The target is a PTS mannose-family IIB protein from Bacillota, part of a bacterial sugar-uptake system; the sequence may cover only one of its domains: MISHYRVDMRVVHGQTTTILKKKFPLNSIIVIDDEIAKDKQMIRLYANTVSGGIKVIVLNTERGFANLKKAEDSKLNYFIIMKTPLTMKKLIQMGYKFKGVVTIGQQFIRDDAPSYLKSVGNTEDEWEAIEYSHNHGTNIVFDPSCKFENISYEKAKTEHDKVMNS
The binder is a nanobody (VHH) of 120 residues, and work began from this sequence: QVQLQESGGGLVQPGGSLRLSCAASGLTFSIYAVSWYRQAPGKERELVATTSRSGKWIQYADSVKGRFTISRDNAKNTVSLQMNSLKPEDTAVYYCNLKRYGYDGLVDYWGQGTQVTVSS

The predicted pose of the binder on its target:
């Protein structure tokens, strides 16, 4: 069972995980990210961030794609966490169909990633990945504060377009 | 093979102008955001200007706003920095940087740099 899909640059964050497990059943977390999958120190950090017997599994994009069906069919409850919307687009291009709402959490402001919502900034490639995913049937909401306010894709697109037109 | 070549640096008097250019080859230029960075002796490298891959979004450092203009030509694989009203504080090595975030990590390229010296 996959109980939650999330894109969040904090990846596995203790306060966010504590809040989310009160709303969504959780036994294990799958992180899908090519850079994190190579970083043993970061993997250990994420594993130590969660408690209560929750397992953290880090997979690169190819292994993540290969294991998503198994997670869907398991009797255990999984969170699927991606760092960047580029991973979400890549999984869709490989043929994955998301079976529920994907929540966009925090996306850091960077030199080429202007803010269009509080705590949400994306490069053009990252925004196009969100738009691609939406246009290919993925239901996307934005909740960077983790308060379940769930800003719609259409509202986020309006705010994004205002920033790009200024 | 990827190559970035900056040009247009030199010595100029205060209040003068220079136009920097960066020519890119060996890659698909239009998929990269392009930035100019600068580094003065003994200082950290700092952002001067950036333009998104489409050119729709542009950012300038506060110290150069109104004086510098970044532009890109995706058909010619070039980016330019028009620098007007130059000050001694603008003296630095200027670097062209191409940057793209992929699902498999950050890919970026740096030029070798071009010296700009503003002195009377």
């Amino acid at each position: 069972m996959i109980s939650h899909y999330r894109v969040d640059m904090r990846v596995v964050h203790g306060q966010t995980t504590t809040i989310l497990k009160k709303k969504f059943p959780l036994n294990s977390i799958i992180v899908i990210d090519d850079e994190i999958a190579k970083d043993k120190q970061m993997i250990r950090l994420y594993a130590n961030t969660v408690s209560g017997g929750i397992k953290v599994i880090v997979l690169n994009t190819e292994r993540g794609f290969a294991n998503l069906k198994k997670a869907e069919d398991s009797k255990l409850n999984y969170f699927i966490i991606m760092k960047t919307p580029l991973t979400m687009k890549k999984l869709i291009q490989m043929g994955y169909k998301f079976k529920g709402v994907v929540t966009i959490g925090q996306q850091f402001i960077r030199d080429d990633a202007p803010s269009y919502l509080k705590s949400v900034g994306n490069t053009e490639d990252e925004w196009e990945a969100i738009e691609y995913s939406h246009n290919h049937g993925t239901n996307i909401v934005f909740d960077p504060s983790c308060k379940f306010e769930n800003i719609s894709y259409e509202k986020a697109k309006t705010e994004h377009d205002k920033v790009m037109n200024s | 093979q990827v190559q970035l070549q900056e040009s247009g640096g030199g010595l100029v008097q205060p209040g003068g102008s220079l136009r920097l250019s960066c020519a890119a080859s060996g890659l698909t230029f239009s998929i990269y955001a392009v930035s100019w960075y600068r580094q003065a002796p003994g200082k950290e490298r700092e952002l001067v200007a950036t333009t998104s891959r489409s050119g729709k979004w542009i950012q300038y450092a506060d110290s150069v706003k109104g004086r510098f203009t970044i532009s890109r030509d995706n058909a010619k694989n070039t980016v330019s920095l028009q620098m007007n009203s130059l000050k001694p504080e603008d003296t630095a090595v200027y670097y062209c940087n191409l940057k793209r975030y992929g699902y498999d990590g950050l890919v970026d390229y740096w030029g070798q740099g071009t010296q700009v010296t503003v002195s009377s």

Both chains were numbered sequentially from their first residue, so nanobody positions do not follow an antibody numbering scheme. The target's site combined helix residues (Asp34, Glu35, Thr61, Leu86, Thr87, Lys90, Glu124, Asp125, Glu126, Glu128, Val163, Met164) with loop residues (Arg110 to Pro114, and Thr123). It held many acidic side chains, two basic ones and a few greasy patches. In the starting model, the binder's CDR2 lay against Glu124, Asp125 and Glu128, with Trp57 reaching Asp111, Asp112, Pro114 and Met164. Its CDR3 covered Asp34, Thr61, Leu86, Lys90, Arg110, Thr123 and Asp125, while framework residues Tyr37 and Leu47 met Asp111.

Everything here is computed: a structure prediction model's view of the interface, not a laboratory assay, decided how each mutant was judged. Each was compared with the running best, which changed only when a mutant surpassed it.

The first mutant carried S52D and R53S, neighbours in CDR2. Ser52 hydrogen-bonded to target Glu124; Arg53 held Glu124 through its backbone and formed salt bridges with Asp125 and Glu128. The modelled interface deteriorated, and the running best stayed as it was. No reliable pose emerged, so new contacts could not be read. The pair put a negative charge near target acids and removed a positive one, which probably hurt, though the two effects were not separated.

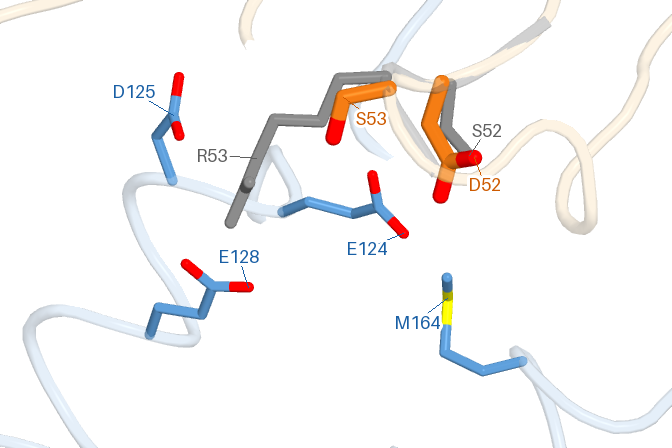
S52D and R53S in the binder, laid onto the earlier pose, near target Glu124, Asp125, Glu128 and Met164; the old side chains are gray, the new ones orange and the target's residues blue. These views use one predicted model apiece and draw its polar contacts as dashes; a bond that most other predictions lack is treated as absent in the text.

K56R changed a CDR2 residue whose lysine only grazed target Glu124 and Met164. The mutant was expected to reduce affinity and was not carried forward. The model was unsure where the arginine sat. Since the positive charge was kept and the old contacts were slight, the contacts did not explain the loss.

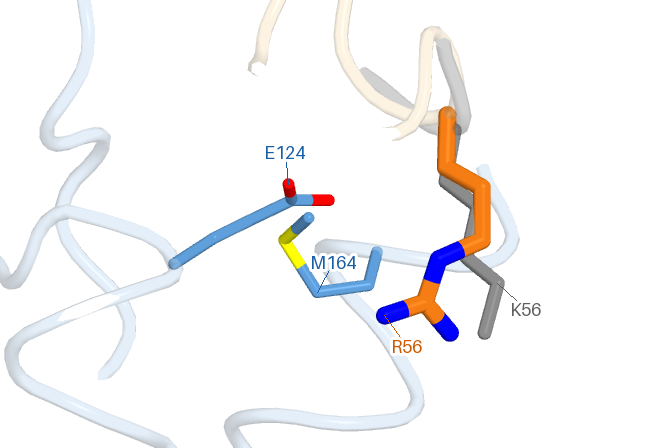
K56R in the binder, with target Glu124 and Met164.

S54R and Q59K were made together. Ser54 hydrogen-bonded to Glu124 with both its backbone and its side chain, while Gln59 made only marginal contact with Asp111. The modelled interface deteriorated, leaving the running best in place. Neither new residue could be placed with confidence. Both mutations added positive charge near acids, so charge alone did not account for the result; arginine's bulk at the small Ser54 position may have been a problem.

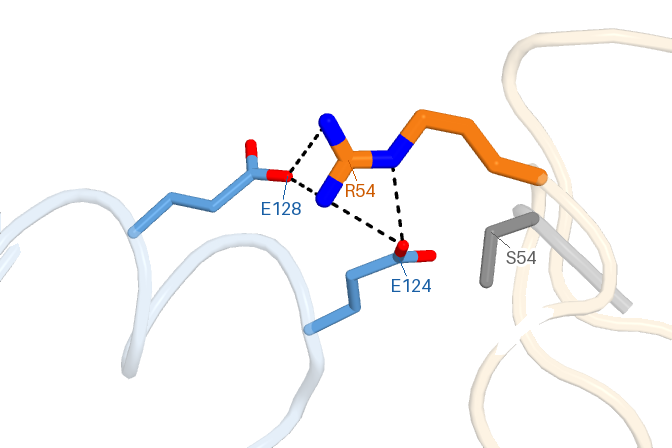
S54R in the binder, with target Glu124 and Glu128.

R100F and G105D fell in CDR3. Arg100 formed a salt bridge with target Asp125, and Gly105 lightly brushed Glu35. This mutant too was expected to reduce affinity, and the running best did not change. The prediction gave no dependable contacts for either residue. Phenylalanine cannot replace a salt bridge, and an aspartate near Glu35 would add like charge; either may have contributed.

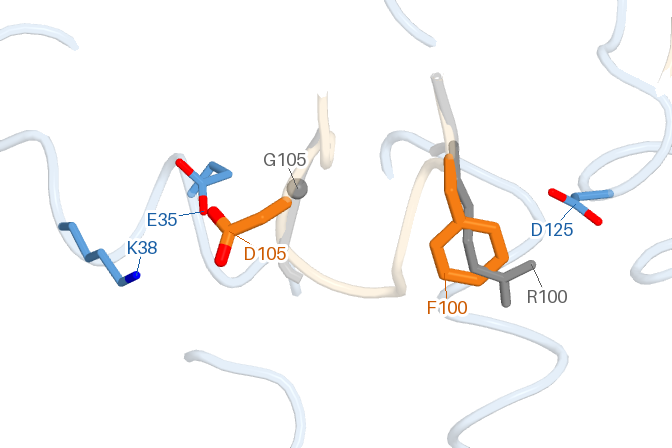
R100F and G105D in the binder, laid onto the earlier pose, near target Glu35, Lys38 and Asp125.

R53Q and Y103S touched both loops. Arg53 had the acidic contacts described above, and Tyr103 packed against target Asp34, Thr61, Leu86 and Lys90. The modelled interface deteriorated, and the mutant was set aside. Its binding mode was uncertain. One mutation removed a positive charge and the other an aromatic ring, so the loss could not be assigned to either.

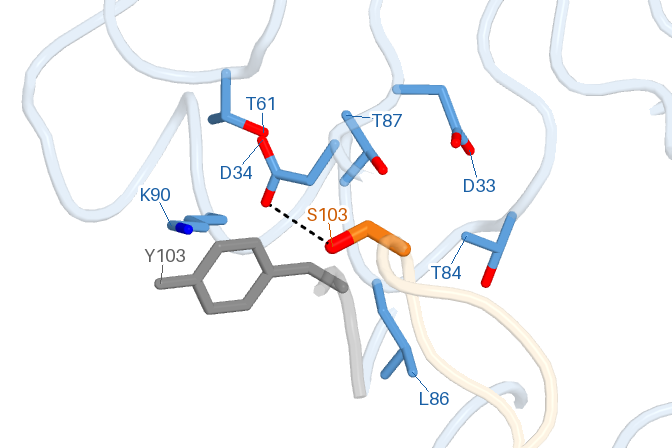
Y103S in the binder, with target Asp33, Asp34, Thr61, Thr84, Leu86, Thr87 and Lys90.

Y103W tested the same CDR3 position alone, starting from the tyrosine that packed on Asp34, Thr61, Leu86 and Lys90. It was expected to reduce affinity, so tyrosine was retained. The tryptophan had no trustworthy placement. It was still aromatic but larger, which suggested that the space here was limited.

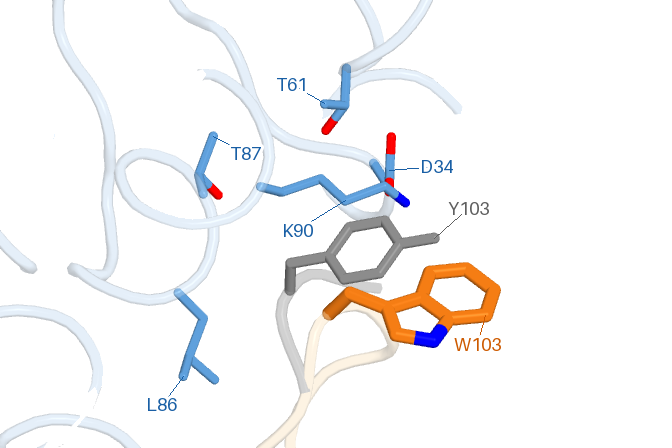
Y103W in the binder, with target Asp34, Thr61, Leu86, Thr87 and Lys90.

Y101R replaced a CDR3 tyrosine that packed on target Arg110 and Thr123. The modelled interface improved by a large margin, and this mutant became the running best. Arg101 kept those two neighbours and added a salt bridge with Asp112, while the binder's Lys99 now packed on Asp112 as well. The new pairing of opposite charges probably outweighed the cost of placing arginine close to Arg110, which has the same charge.

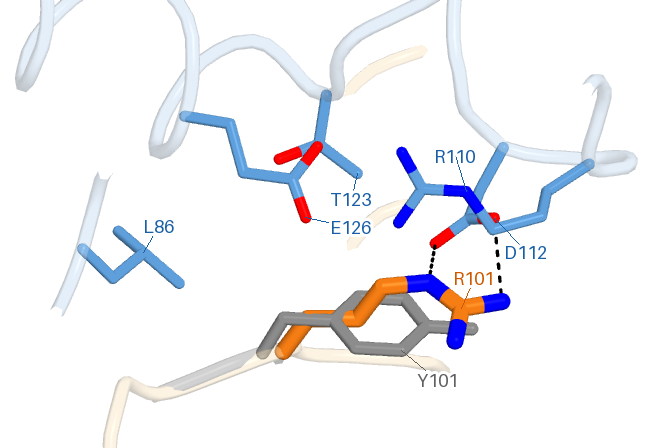
Y101R in the binder, with target Leu86, Arg110, Asp112, Thr123 and Glu126.

W57Y and R101D were then combined. Trp57, in CDR2, packed on target Asp112, Ala113, Pro114 and Met164; Arg101 had its salt bridge with Asp112. The modelled interface deteriorated severely, and the running best was kept. No clear pose was available. Aspartate at 101 would face Asp112 with like charge, a likely source of trouble, but the part played by the smaller aromatic at 57 remained unknown.

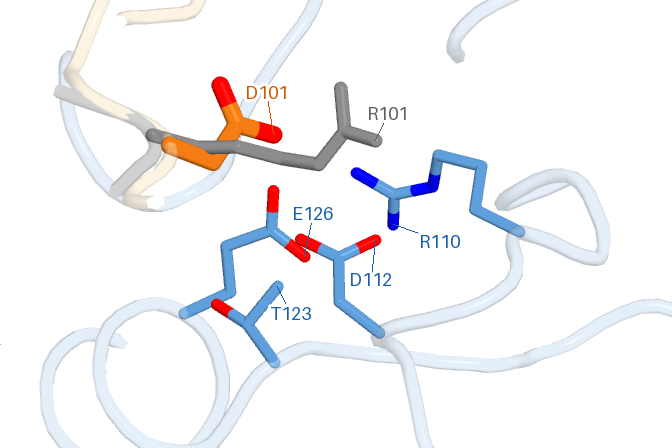
R101D in the binder, laid onto the earlier pose, near target Arg110, Asp112, Thr123 and Glu126.

S54A removed only the hydroxyl of Ser54, which hydrogen-bonded to target Glu124 alongside the residue's backbone. Predicted affinity fell sharply, and serine stayed. Ala54 merely grazed Glu124. Elsewhere, Ser52 lost its hydrogen bond to Glu124 and Lys99 its packing on Asp112, although Arg53 gained a salt bridge with Glu124. Alanine's inability to hydrogen-bond through its side chain probably mattered.

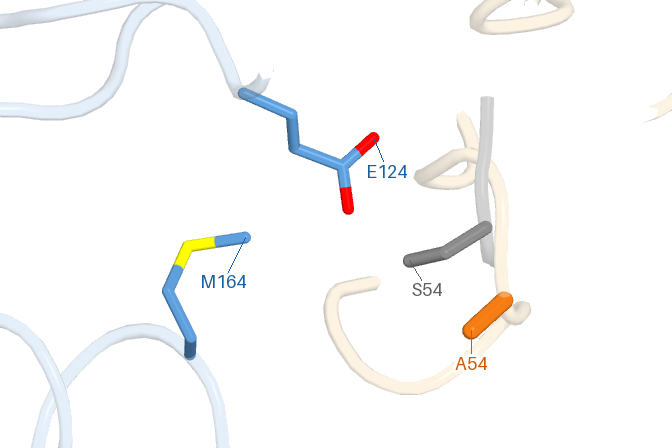
S54A in the binder, with target Glu124 and Met164.

R100K and G102W came next, both in CDR3. In the running best's model at this point, Arg100 made only light contact with target Asp125, and Gly102 just reached Leu86. The mutant was expected to reduce affinity greatly, and neither mutation was carried forward. The nanobody adopted a different pose, in which Lys100 had no steady partner and Trp102 skimmed Pro114, Ser115 and Val163. The bulky tryptophan in place of glycine may have forced the shift, but the pair did not prove it.

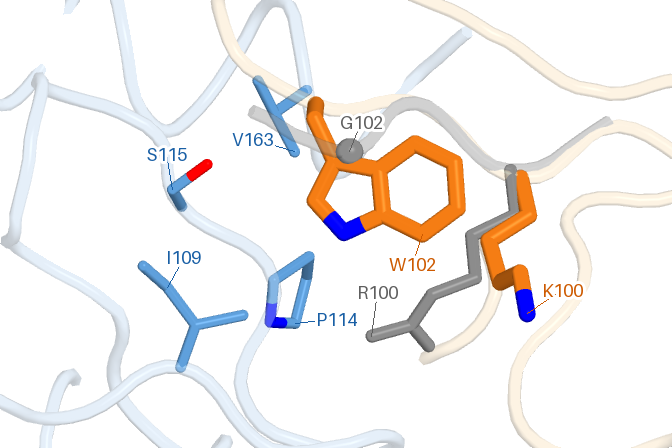
R100K and G102W in the binder, with the old binder laid onto the new pose, near target Ile109, Pro114, Ser115 and Val163.

K56S returned to the CDR2 lysine, now in slight contact with target Met164 alone. The modelled interface deteriorated by a wide margin, so the running best still had Lys56. The serine's position was not predicted reliably. Such a light contact did not explain so large a loss.

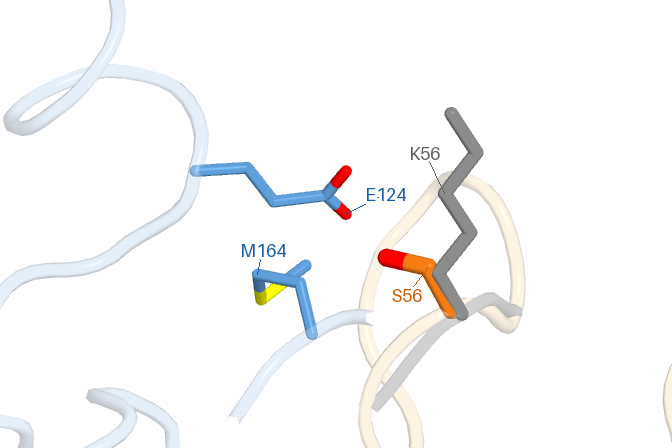
K56S in the binder, laid onto the earlier pose, near target Glu124 and Met164.

Y103F took only the hydroxyl from the tyrosine packed on target Asp34, Thr61, Leu86 and Lys90. The modelled interface was essentially unchanged, and the running best kept its tyrosine. Phe103 packed on the same four residues, suggesting that the ring mattered more than the hydroxyl.

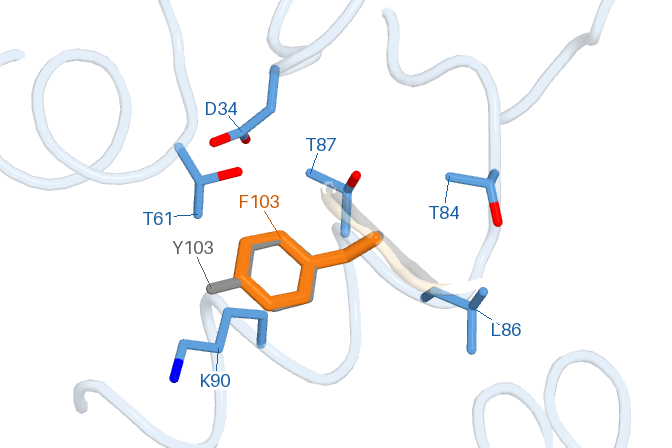
Y103F in the binder, with target Asp34, Thr61, Thr84, Leu86, Thr87 and Lys90.

R101M and G102L altered adjacent CDR3 residues. Arg101 held Asp112 by a salt bridge and packed on Arg110 and Thr123, while Gly102 lightly touched Leu86. Predicted affinity dropped heavily, and the running best was unchanged. Met101 packed on Leu86 instead, and Leu102 still only brushed that residue. Arg53 gained a salt bridge with Glu124, which evidently did not compensate. Uncharged methionine could not replace the salt bridge to Asp112, a probable cause, though G102L was not tested separately.

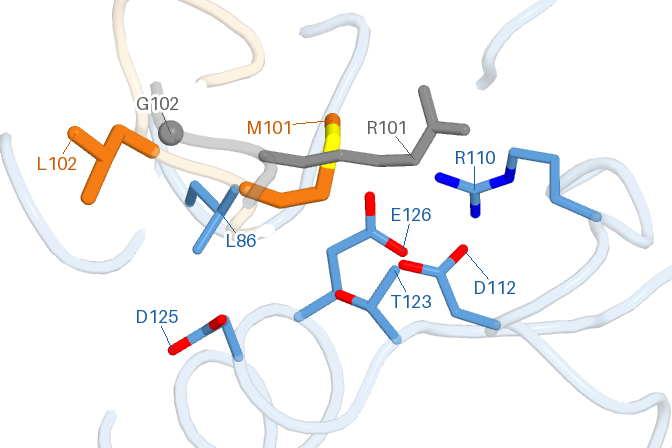
R101M and G102L in the binder, with target Leu86, Arg110, Asp112, Thr123, Asp125 and Glu126.

R53K and L106M paired a CDR2 mutation with one in CDR3. Arg53 had its backbone hydrogen bond to target Glu124 and salt bridges with Asp125 and Glu128; Leu106 was barely in reach of Glu35. The modelled interface improved, and the mutant became the running best. Lys53 reproduced every listed contact of the arginine, and Met106 remained marginal. Arg101 no longer packed on Asp112 but kept its salt bridge. Lysine preserved the needed charge, yet the contacts did not show where the gain came from or which mutation supplied it.

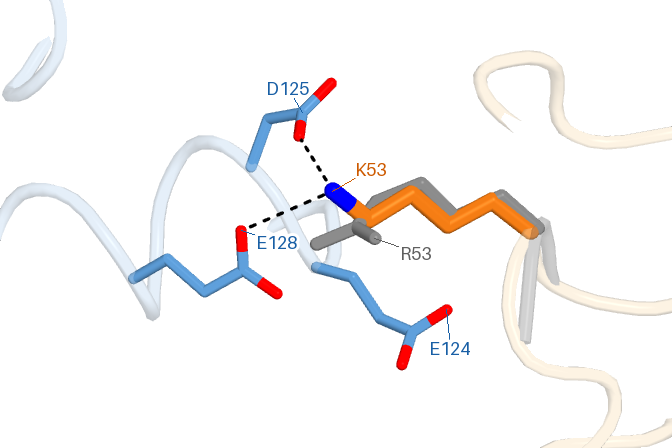
R53K in the binder, with target Glu124, Asp125 and Glu128.

W57F and G102S were made on this new background. Trp57 packed on target Asp112, Pro114 and Met164, and Gly102 had its faint contact with Leu86. The mutant was expected to reduce affinity greatly, and the running best remained in place. Neither replacement had a settled position. Phenylalanine offers a smaller aromatic surface than tryptophan, a possible reason, but G102S may have contributed.

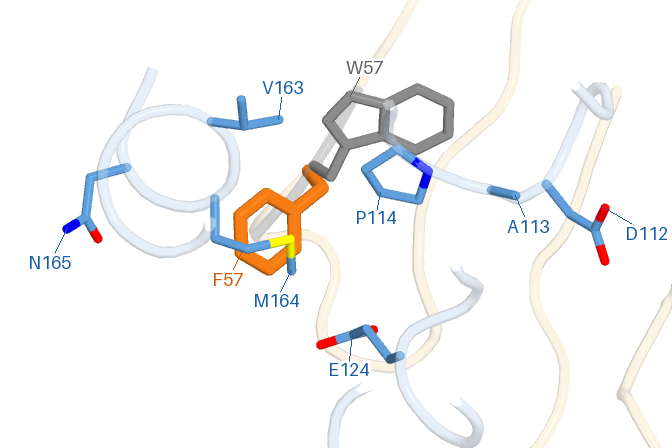
W57F in the binder, laid onto the earlier pose, near target Asp112, Ala113, Pro114, Glu124, Val163, Met164 and Asn165.

I31F and T50L joined CDR1 and CDR2. Ile31 lightly touched target Asp125, and Thr50 did the same with Asp111 and Asp112. The modelled interface deteriorated strongly, and neither mutation was kept. Phe31 still only grazed Asp125, whereas Leu50 packed on both aspartates. Arg100 lost its salt bridge with Asp125, and Arg101 its packing on Arg110. A greasy leucine against two acids is a poor match in polarity, which may have contributed.

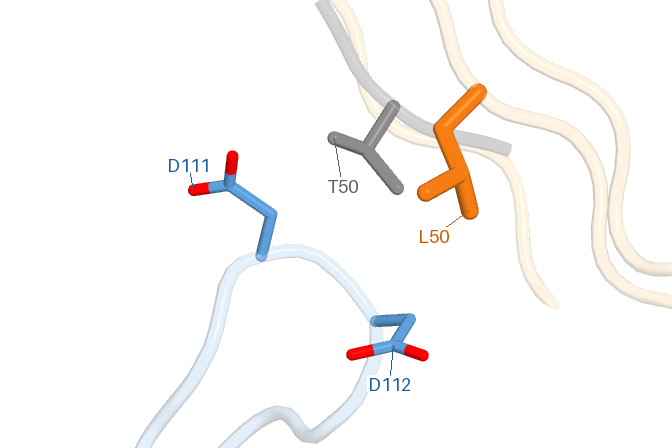
T50L in the binder, with target Asp111 and Asp112.

The overall best was therefore the mutant carrying Y101R, R53K and L106M, predicted to be far better than the starting design: QVQLQESGGGLVQPGGSLRLSCAASGLTFSIYAVSWYRQAPGKERELVATTSKSGKWIQYADSVKGRFTISRDNAKNTVSLQMNSLKPEDTAVYYCNLKRRGYDGMVDYWGQGTQVTVSS

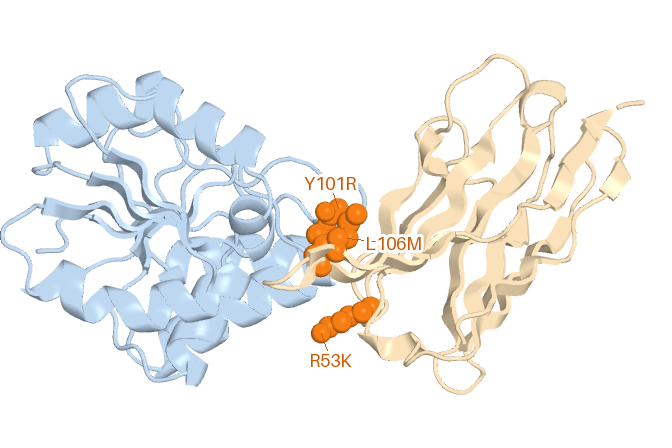
The whole final complex, with the target in pale blue, the binder in pale orange and the side chains that differ from the start as orange spheres.

For this target, the predictions favored positive charge placed against its acidic residues. Position 101 had the clearest case: arginine, tested alone, gained a salt bridge with Asp112, and the later mutants with aspartate or methionine there fared far worse, though each carried a second mutation. Position 53 seemed to want lysine or arginine facing Asp125 and Glu128, since serine and glutamine appeared only in weaker pairs. Arg100 was best left alone, but its replacements were never isolated.

Position 54 called for a small side chain that can hydrogen-bond to Glu124: alanine alone was far worse, and arginine failed alongside Q59K. Position 103 needed a single-ring aromatic against Asp34, Thr61, Leu86 and Lys90; tyrosine and phenylalanine were equivalent, and tryptophan was worse. Trp57 was best retained over Pro114 and Met164, and Gly102 left as glycine, although both lessons rest on paired mutations. Lys56 was also worth keeping, since arginine and serine each did worse alone, for reasons the contacts did not reveal.

The changes to avoid were added negative charge beside the target's acids, greasy side chains facing Asp111 and Asp112, and the loss of the small, polar Ser54. The first two warnings come from combined mutations and are the less certain.